User: The target is tubulin-specific chaperone A from Spirotrichea: MEKNAARTLKIKTSTLKRTQKDHQSYAKETKQLEEKLEALKAQEGADPYNIKKMEEQVAETAQMLPNAKTRIETALEDLEGFLGSNQENAELVASEDWKAAEQTLAEVKAFVETIW

The starting nanobody, numbered sequentially along its chain, is: QVQLVETGGGLVQTGGSLRLSCKASGRSLVPKKMGWFRQAPGKERDFVAKIDVESGSLTYADSVKGRFTISRDNASNMVYLLMNNLKPEDTAVYYCAALVPIILGPGLEVSLPYWGQGTQVTVSS

The predicted pose of the binder on its target:
């Protein structure tokens, strides 16, 4: 029981970290694609088909941002709920996994405040 | 292209006040969210304050609650940060940010984040 709870805690903590990284990656890619699109539009004689394809790429990547934010929020709630349900497990609360989870929770909460 | 321009930074003594202004311009529609962030030397960019334009909801970092006030002028797409009781710890470059809906083509609307160039705020002891 204790080993299962510790493994679950590690998984939920790593999942939360991954959701943050995913959002950061989509945001970076979206910005890079938008800059490329603006450069393409500025070229005289640019092929309208290529502009349209790049517009679709920007839209595709940018549409992942709200979904990625929702995944962060879901993972936050999941980890918070797990910590709340296991507060009476003294061995788990004293563990390094618990300290890492609390630190990750705080870091990702601060990160969410910096995204839109 | 959306542009954000900050003004109002400068040097002020501890306990003093400044008001930062930011205007969103270019091909922007009405922003969905606007806010302020800051970056002190050698540190990562930190959240300061934001306004959700649709709901009117305001959010502040704990370190500035009660001292800073964010506000917005709907007619001009201006956002302000009134900073009172400034401390040396508030010294940073302050960035305006906005989440702006962009129409890429027919049926292709996305909301994208934009950042200003920043304005220096220095609080001397």
């Amino acid at each position: 029981m204790e080993k299962n709870a510790a493994r679950t805690l590690k998984i939920k903590t790593s999942t939360l970290k991954r959701t943050q990284k995913d959002h950061q990656s989509y945001a970076k890619e979206t910005k890079q694609l938008e800059e490329k699109l603006e450069a393409l539009k500025a070229q005289e004689g640019a092929d309208p088909y290529n502009i349209k394809k790049m517009e679709e790429q920007v839209a595709e990547t940018a549409q992942m941002l709200p979904n990625a934010k929702t995944r962060i929020e879901t993972a936050l709630e999941d980890l918070e709920g797990f910590l709340g349900s296991n507060q009476e497990n003294a061995e788990l609360v004293a563990s390094e996994d618990w300290k890492a989870a609390e630190q990750t929770l705080a870091e990702v909460k601060a990160f969410v405040e910096t995204i839109w | 292209q959306v542009q954000l321009v900050e003004t109002g930074g400068g040097l002020v003594q501890t306990g003093g006040s400044l008001r930062l202004s930011c205007k969103a311009s270019g091909r922007s529609l009405v922003p969905k969210k606007m806010g302020w962030f800051r970056q002190a030397p050698g540190k990562e960019r930190d959240f300061v304050a934001k306004i959700d334009v649709e709901s009117g909801s305001l959010t502040y970092a704990d370190s500035v609650k009660g001292r800073f006030t964010i506000s917005r002028d709907n007619a001009s797409n201006m956002v302000y940060l009134l900073m009172n009781n400034l401390k040396p710890e508030d010294t940073a470059v302050y960035y305006c940010a906005a989440l702006v809906p962009i129409i890429l083509g027919p049926g292709l609307e996305v909301s994208l984040p934009y950042w200003g160039q920043g304005t220096q705020v220095t609080v001397s002891s």

Expert: All structures here are computed, so every effect on binding is a prediction rather than a measurement.

User: The first candidate is L108F, in the binder's CDR3 loop, where the leucine rests against the target's A59. How does it fare?

Expert: It scores below the starting design, which remains the incumbent, the best design so far. The variant cannot be placed on the target with confidence, so its contacts are uncertain. A rigid aromatic ring may fit poorly against this part of the target helix.

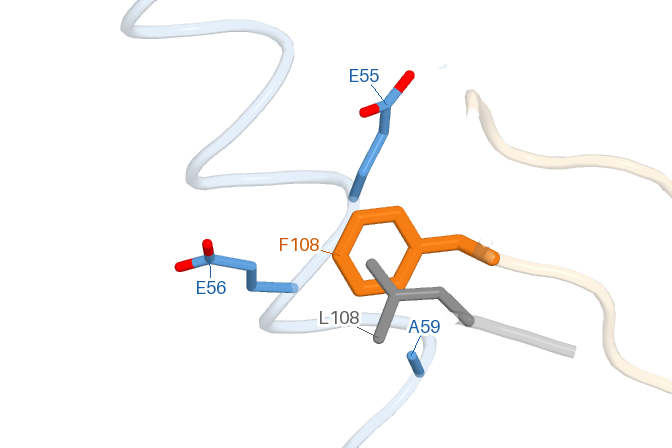
L108F is shown with the old side chain in gray, the new one in orange, and target residues E55, E56 and A59 in blue. The close-ups each come from a single predicted structure, whose polar contacts are dashed; the description keeps to bonds found in a majority of the models.

User: L112, also in CDR3, only grazes the target's T30, E34 and A62. What does L112M do?

Expert: This swap is predicted to be harmful and is dropped. No dependable binding arrangement emerges. Methionine is hydrophobic too, but longer and more flexible, so it may support the loop less well than leucine.

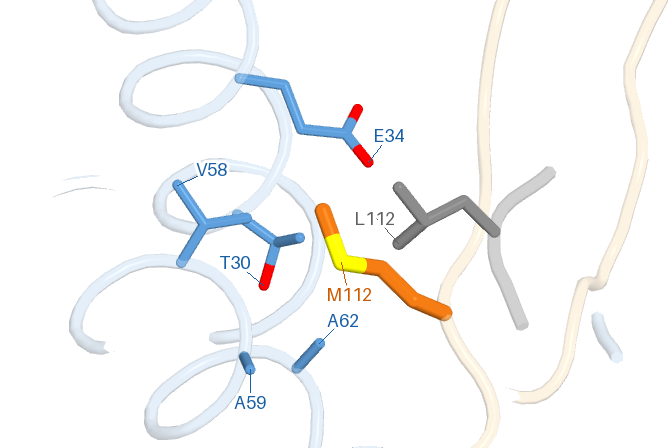
L112M appears with target residues including T30, E34 and A62.

User: Back at the binder's L108, which lies on target A59, what about L108N?

Expert: It is expected to be a weaker binder, so leucine stays. Its position on the target is unresolved. A polar amide is probably a poor partner for alanine's methyl group, and since phenylalanine also loses, both shape and hydrophobicity seem to matter here.

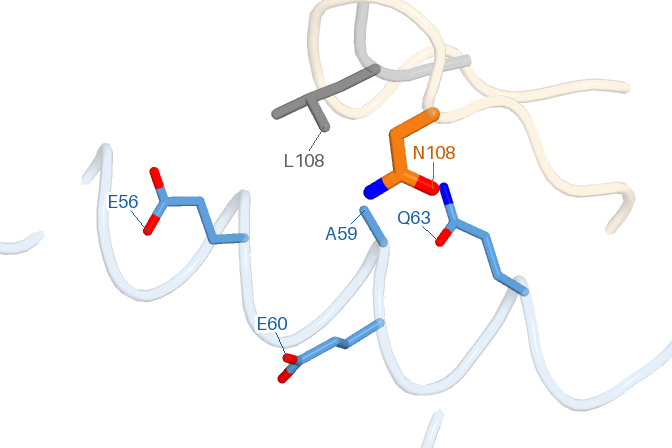
L108N is laid onto the earlier design's pose, beside target E56, A59, E60 and Q63.

User: L99 in CDR3 sits against W116, the tryptophan that ends the target sequence. How does L99F compare?

Expert: It scores below the incumbent and is set aside. There is no reliable complex from which to read new contacts. Aromatic rings can stack well, but only with enough room and a suitable angle, which this site may not offer.

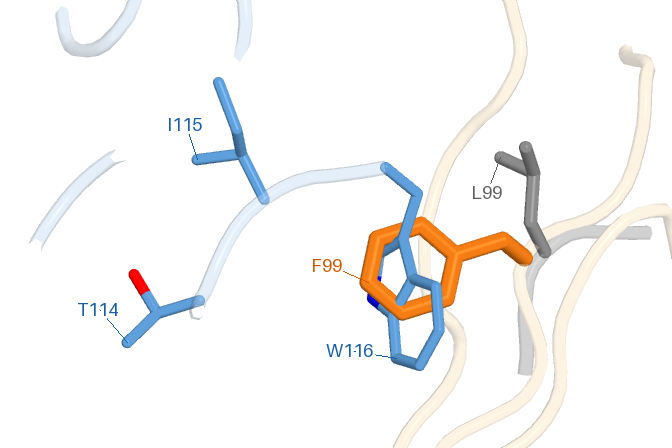
L99F is overlaid on the earlier design's pose, with target T114, I115 and W116.

User: Suppose the binder's L112, with its light touch on target T30, E34 and A62, takes the swap L112Y?

Expert: The prediction is for weaker binding, and the incumbent stands. Where the tyrosine would sit is uncertain. Sparse contacts need not mean spare room, and a large ring could crowd either the target or its own loop.

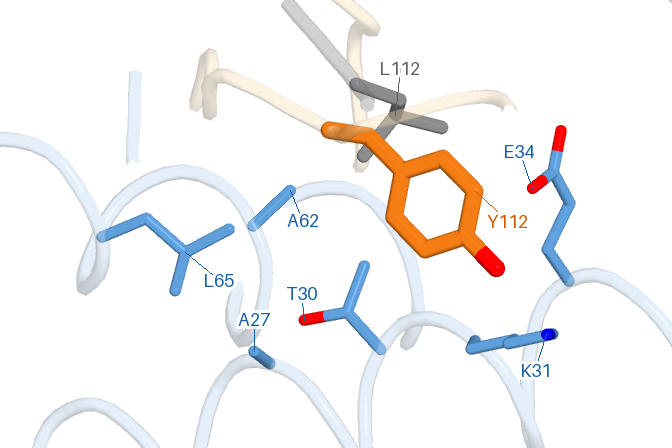
L112Y is superimposed on the earlier design's pose, near target T30, K31, E34 and A62.

User: L99I replaces the binder leucine that touches target W116 with its isomer. What happens?

Expert: Even this swap is predicted to be harmful, so it is not kept. The nanobody no longer has a well-defined placement. Isoleucine branches closer to the backbone, which could disturb the base of CDR3 or its fit against the tryptophan.

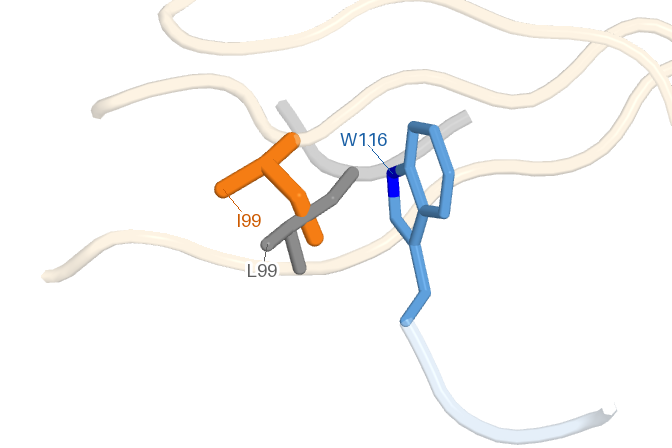
L99I is shown next to the target's W116.

User: And the same exchange at the binder leucine that brushes target T30, E34 and A62, L112I?

Expert: That candidate also scores below the incumbent, and its contacts cannot be trusted. L112 stays. With methionine, tyrosine and isoleucine all losing, leucine's particular shape seems to matter, although its slight contacts do not explain why.

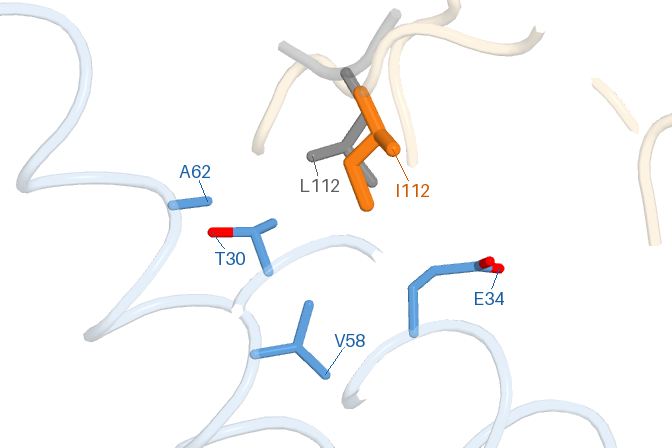
L112I is drawn with target T30, E34, V58 and A62.

User: L104 in CDR3 leans on the target's V58 and A59. What comes of L104H?

Expert: A weaker binder is expected, and the leucine is retained. The modelled complex is too uncertain to assign contacts to histidine. Valine and alanine form a small nonpolar patch, which probably suits an aliphatic side chain better than a polar ring that needs hydrogen-bond partners.

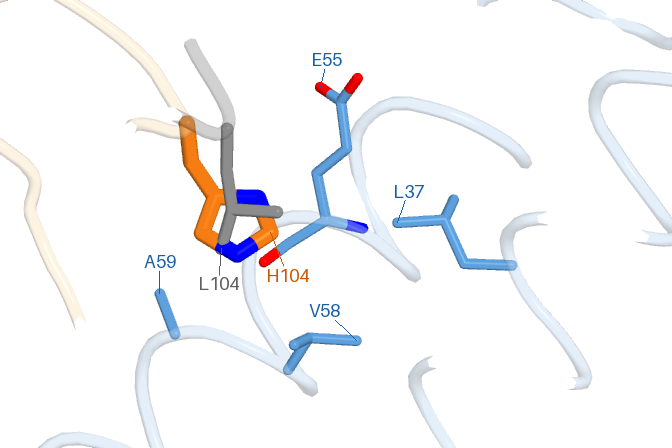
L104H is laid onto the earlier design's pose, with target L37, E55, V58 and A59.

User: The binder's Y114, in CDR3, lies against target E34 and hydrogen-bonds to it. How does Y114W do?

Expert: It scores below the incumbent, so tyrosine remains. No convincing bound arrangement is found. Tryptophan can donate a hydrogen bond, but from a different position on a larger ring, so it may not reach the glutamate as the tyrosine hydroxyl can.

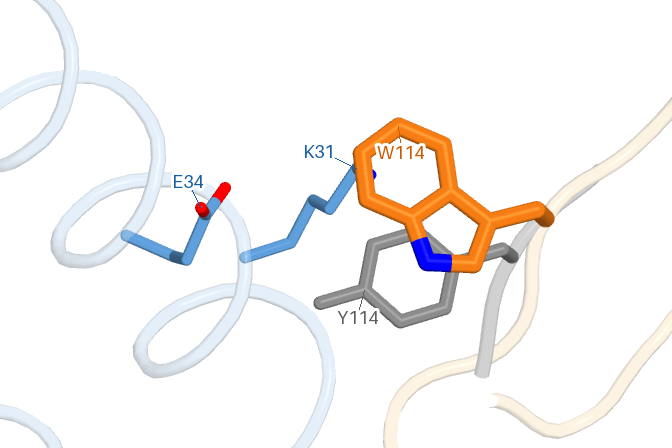
Y114W appears beside target K31 and E34.

User: E109 in CDR3 makes no consistent contact with the target. What is the effect of E109S?

Expert: It is predicted to be harmful and is discarded. The variant's placement is uncertain, and direct contacts do not account for the loss. The glutamate might help maintain the loop's conformation, but that is a guess.

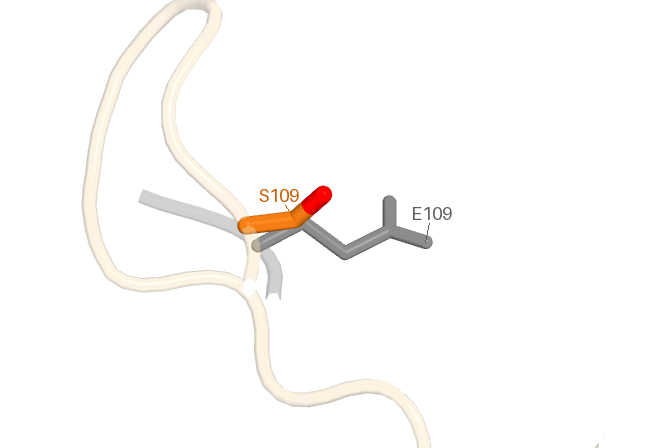
E109S is shown with no target residue close enough to draw.

User: What about L99Q, again at the binder leucine beside target W116?

Expert: This swap is predicted to be harmless, scoring about level with the incumbent, which keeps L99. Glutamine still lies against target W116 and adds a hydrogen bond to its backbone. That bond may only repay the cost of burying a polar group. Unlike phenylalanine and isoleucine, both leucine and glutamine lack a ring or a branch next to the backbone, suggesting that shape counts more than hydrophobicity here.

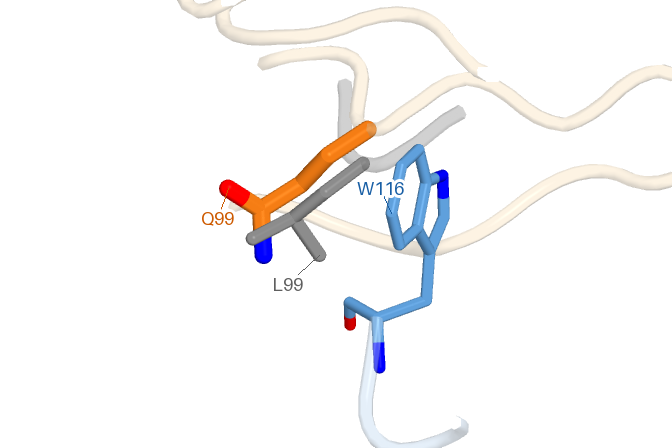
L99Q is drawn alongside the target's W116.

User: V110 in CDR3 nestles against target A59 and A62. How does V110W turn out?

Expert: It is expected to bind more weakly, so valine stays. The prediction gives no trustworthy view of the new contacts. Two alanines let the loop come close to the helix, and tryptophan's bulk would plausibly push it away.

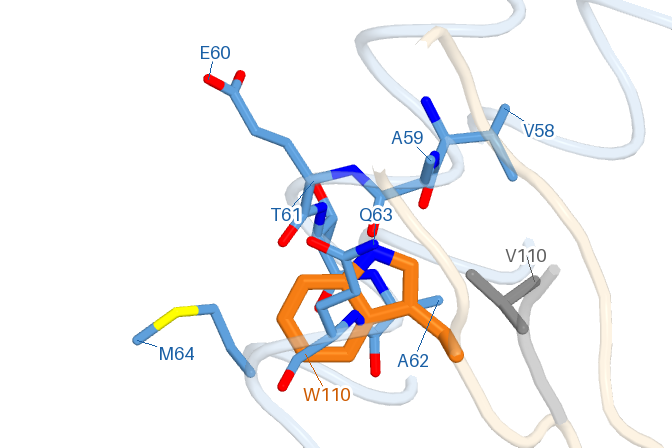
V110W is overlaid on the earlier design's pose, along target residues V58 through M64.

User: A97, at the start of CDR3, also touches target W116. What does A97Y give?

Expert: The candidate scores below the incumbent and is not carried forward. Its binding geometry is unresolved. Alanine's small size probably leaves space for the target's tryptophan, and a tyrosine could occupy that space itself.

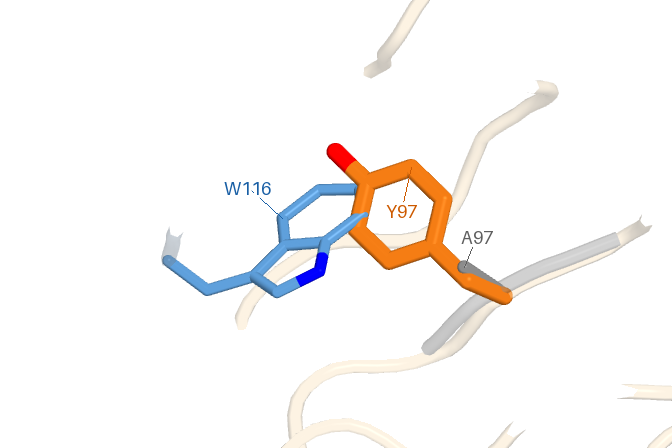
A97Y is superimposed on the earlier design's pose, next to target W116.

User: P101 in CDR3 has no lasting contact with the target. What about P101E?

Expert: It is expected to be a stronger binder and becomes the incumbent. E101 has no steady target contact either, but the binder's L108 now also rests on target E55. The benefit therefore looks indirect. Replacing proline frees the backbone and may let the loop settle differently, though an effect of the added charge cannot be ruled out.

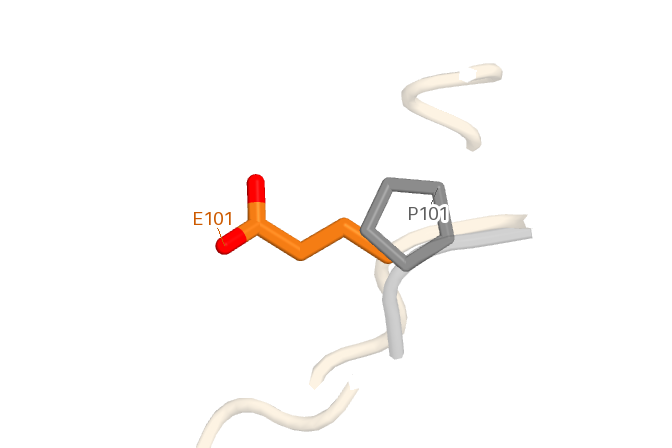
P101E is shown without target residues, as none is near enough to draw.

User: With P101E in place, what does Y114N do to the binder tyrosine that touches and hydrogen-bonds to target E34?

Expert: It scores far below the incumbent, so Y114 is kept. The variant has no reliable placement. Asparagine can form hydrogen bonds, but it is much shorter and lacks the ring's broad surface. Together with the tryptophan result, this suggests that the site favors a ring and a donor in tyrosine's particular geometry.

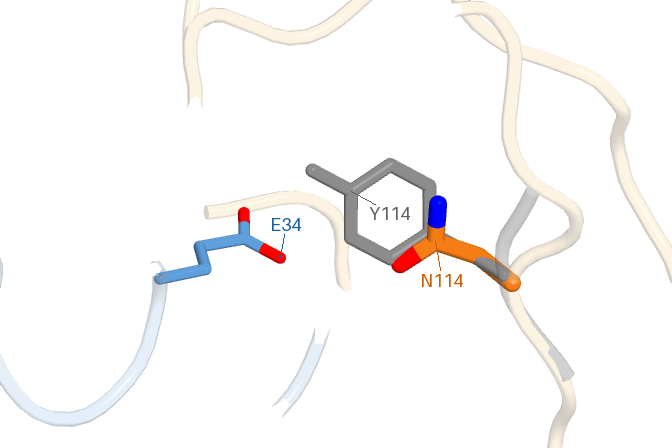
Y114N is laid onto the earlier design's pose, beside target E34.

User: The binder's P113, in CDR3, makes only glancing contact with target W116. How does P113Q fare?

Expert: It scores far above the incumbent and is carried forward with P101E. Q113 presses against target W116 and hydrogen-bonds to the backbone of target T114 and W116. Elsewhere, binder Q1 gains a backbone hydrogen bond to target E38, binder E44 meets target A110, and binder L112 settles onto target T30.

Proline cannot donate a hydrogen bond, whereas glutamine can satisfy backbone groups left exposed where the target's helix ends. That anchoring probably seats the whole nanobody better, and releasing proline's constraint on the loop may contribute.

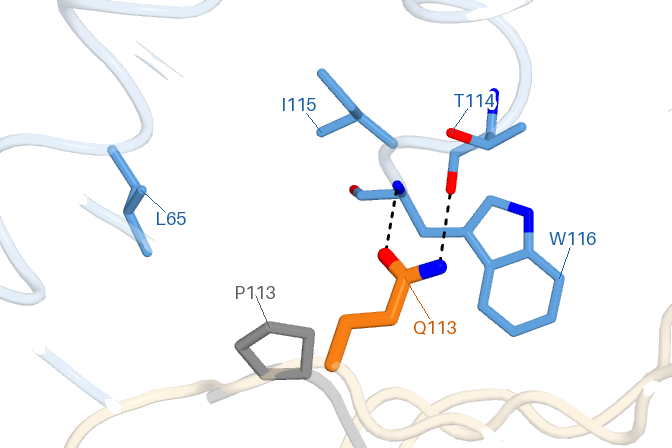
P113Q appears with target L65, T114, I115 and W116.

User: S28, in the binder's CDR1, has no regular partner on the target. What does S28N change?

Expert: The swap is predicted to be neutral, and the incumbent keeps its serine. N28 finds no steady partner either, so this probably just trades one small polar residue for another outside the interface.

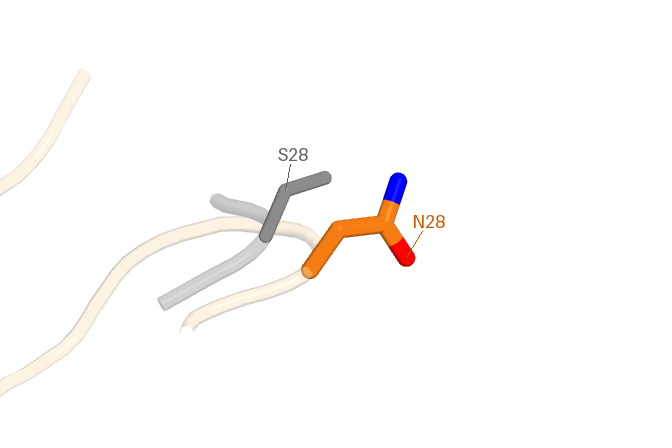
S28N is shown with no target residue within drawing range.

User: Which design comes out best overall?

Expert: The starting nanobody with P101E and P113Q. It is expected to be a far stronger binder than the start, and its interface is modelled with confidence.

Its sequence is: QVQLVETGGGLVQTGGSLRLSCKASGRSLVPKKMGWFRQAPGKERDFVAKIDVESGSLTYADSVKGRFTISRDNASNMVYLLMNNLKPEDTAVYYCAALVEIILGPGLEVSLQYWGQGTQVTVSS

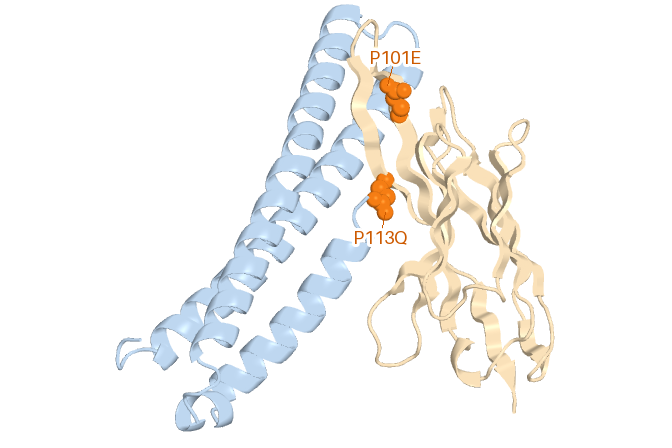
The whole final complex is shown with the target in pale blue, the binder in pale orange, and the changed side chains, E101 and Q113, as orange spheres.

User: What does this target want from a binder?

Expert: The predictions favor a close fit around the target's terminal W116, supplied by binder K33, F37, K50, A97, L99 and Q113, with binder F37 and W115 also touching target T114. On the binder, that means a small residue at 97, leucine or glutamine at 99, and above all glutamine at 113 to hydrogen-bond to the target's backbone.

Along the target's helices, they favor modest aliphatic side chains. Binder L104 covers target E55, V58 and A59 and makes a backbone hydrogen bond to target K41. Binder L108 lies on target E55 and E56, binder V110 on target A59 and A62, and binder L112 on target T30. The binder's Y114 is the preferred partner for target E34, and glutamate is favored over proline at binder position 101, apparently indirectly.

The predictions argue against large rings at binder positions 97, 99, 108, 110 and 112, isoleucine at 99 or 112, methionine at 112, and the polar replacements tried at 104 and 108. They also favor keeping the binder's Y114 and E109, the latter a reminder that a residue can matter without steadily touching the target.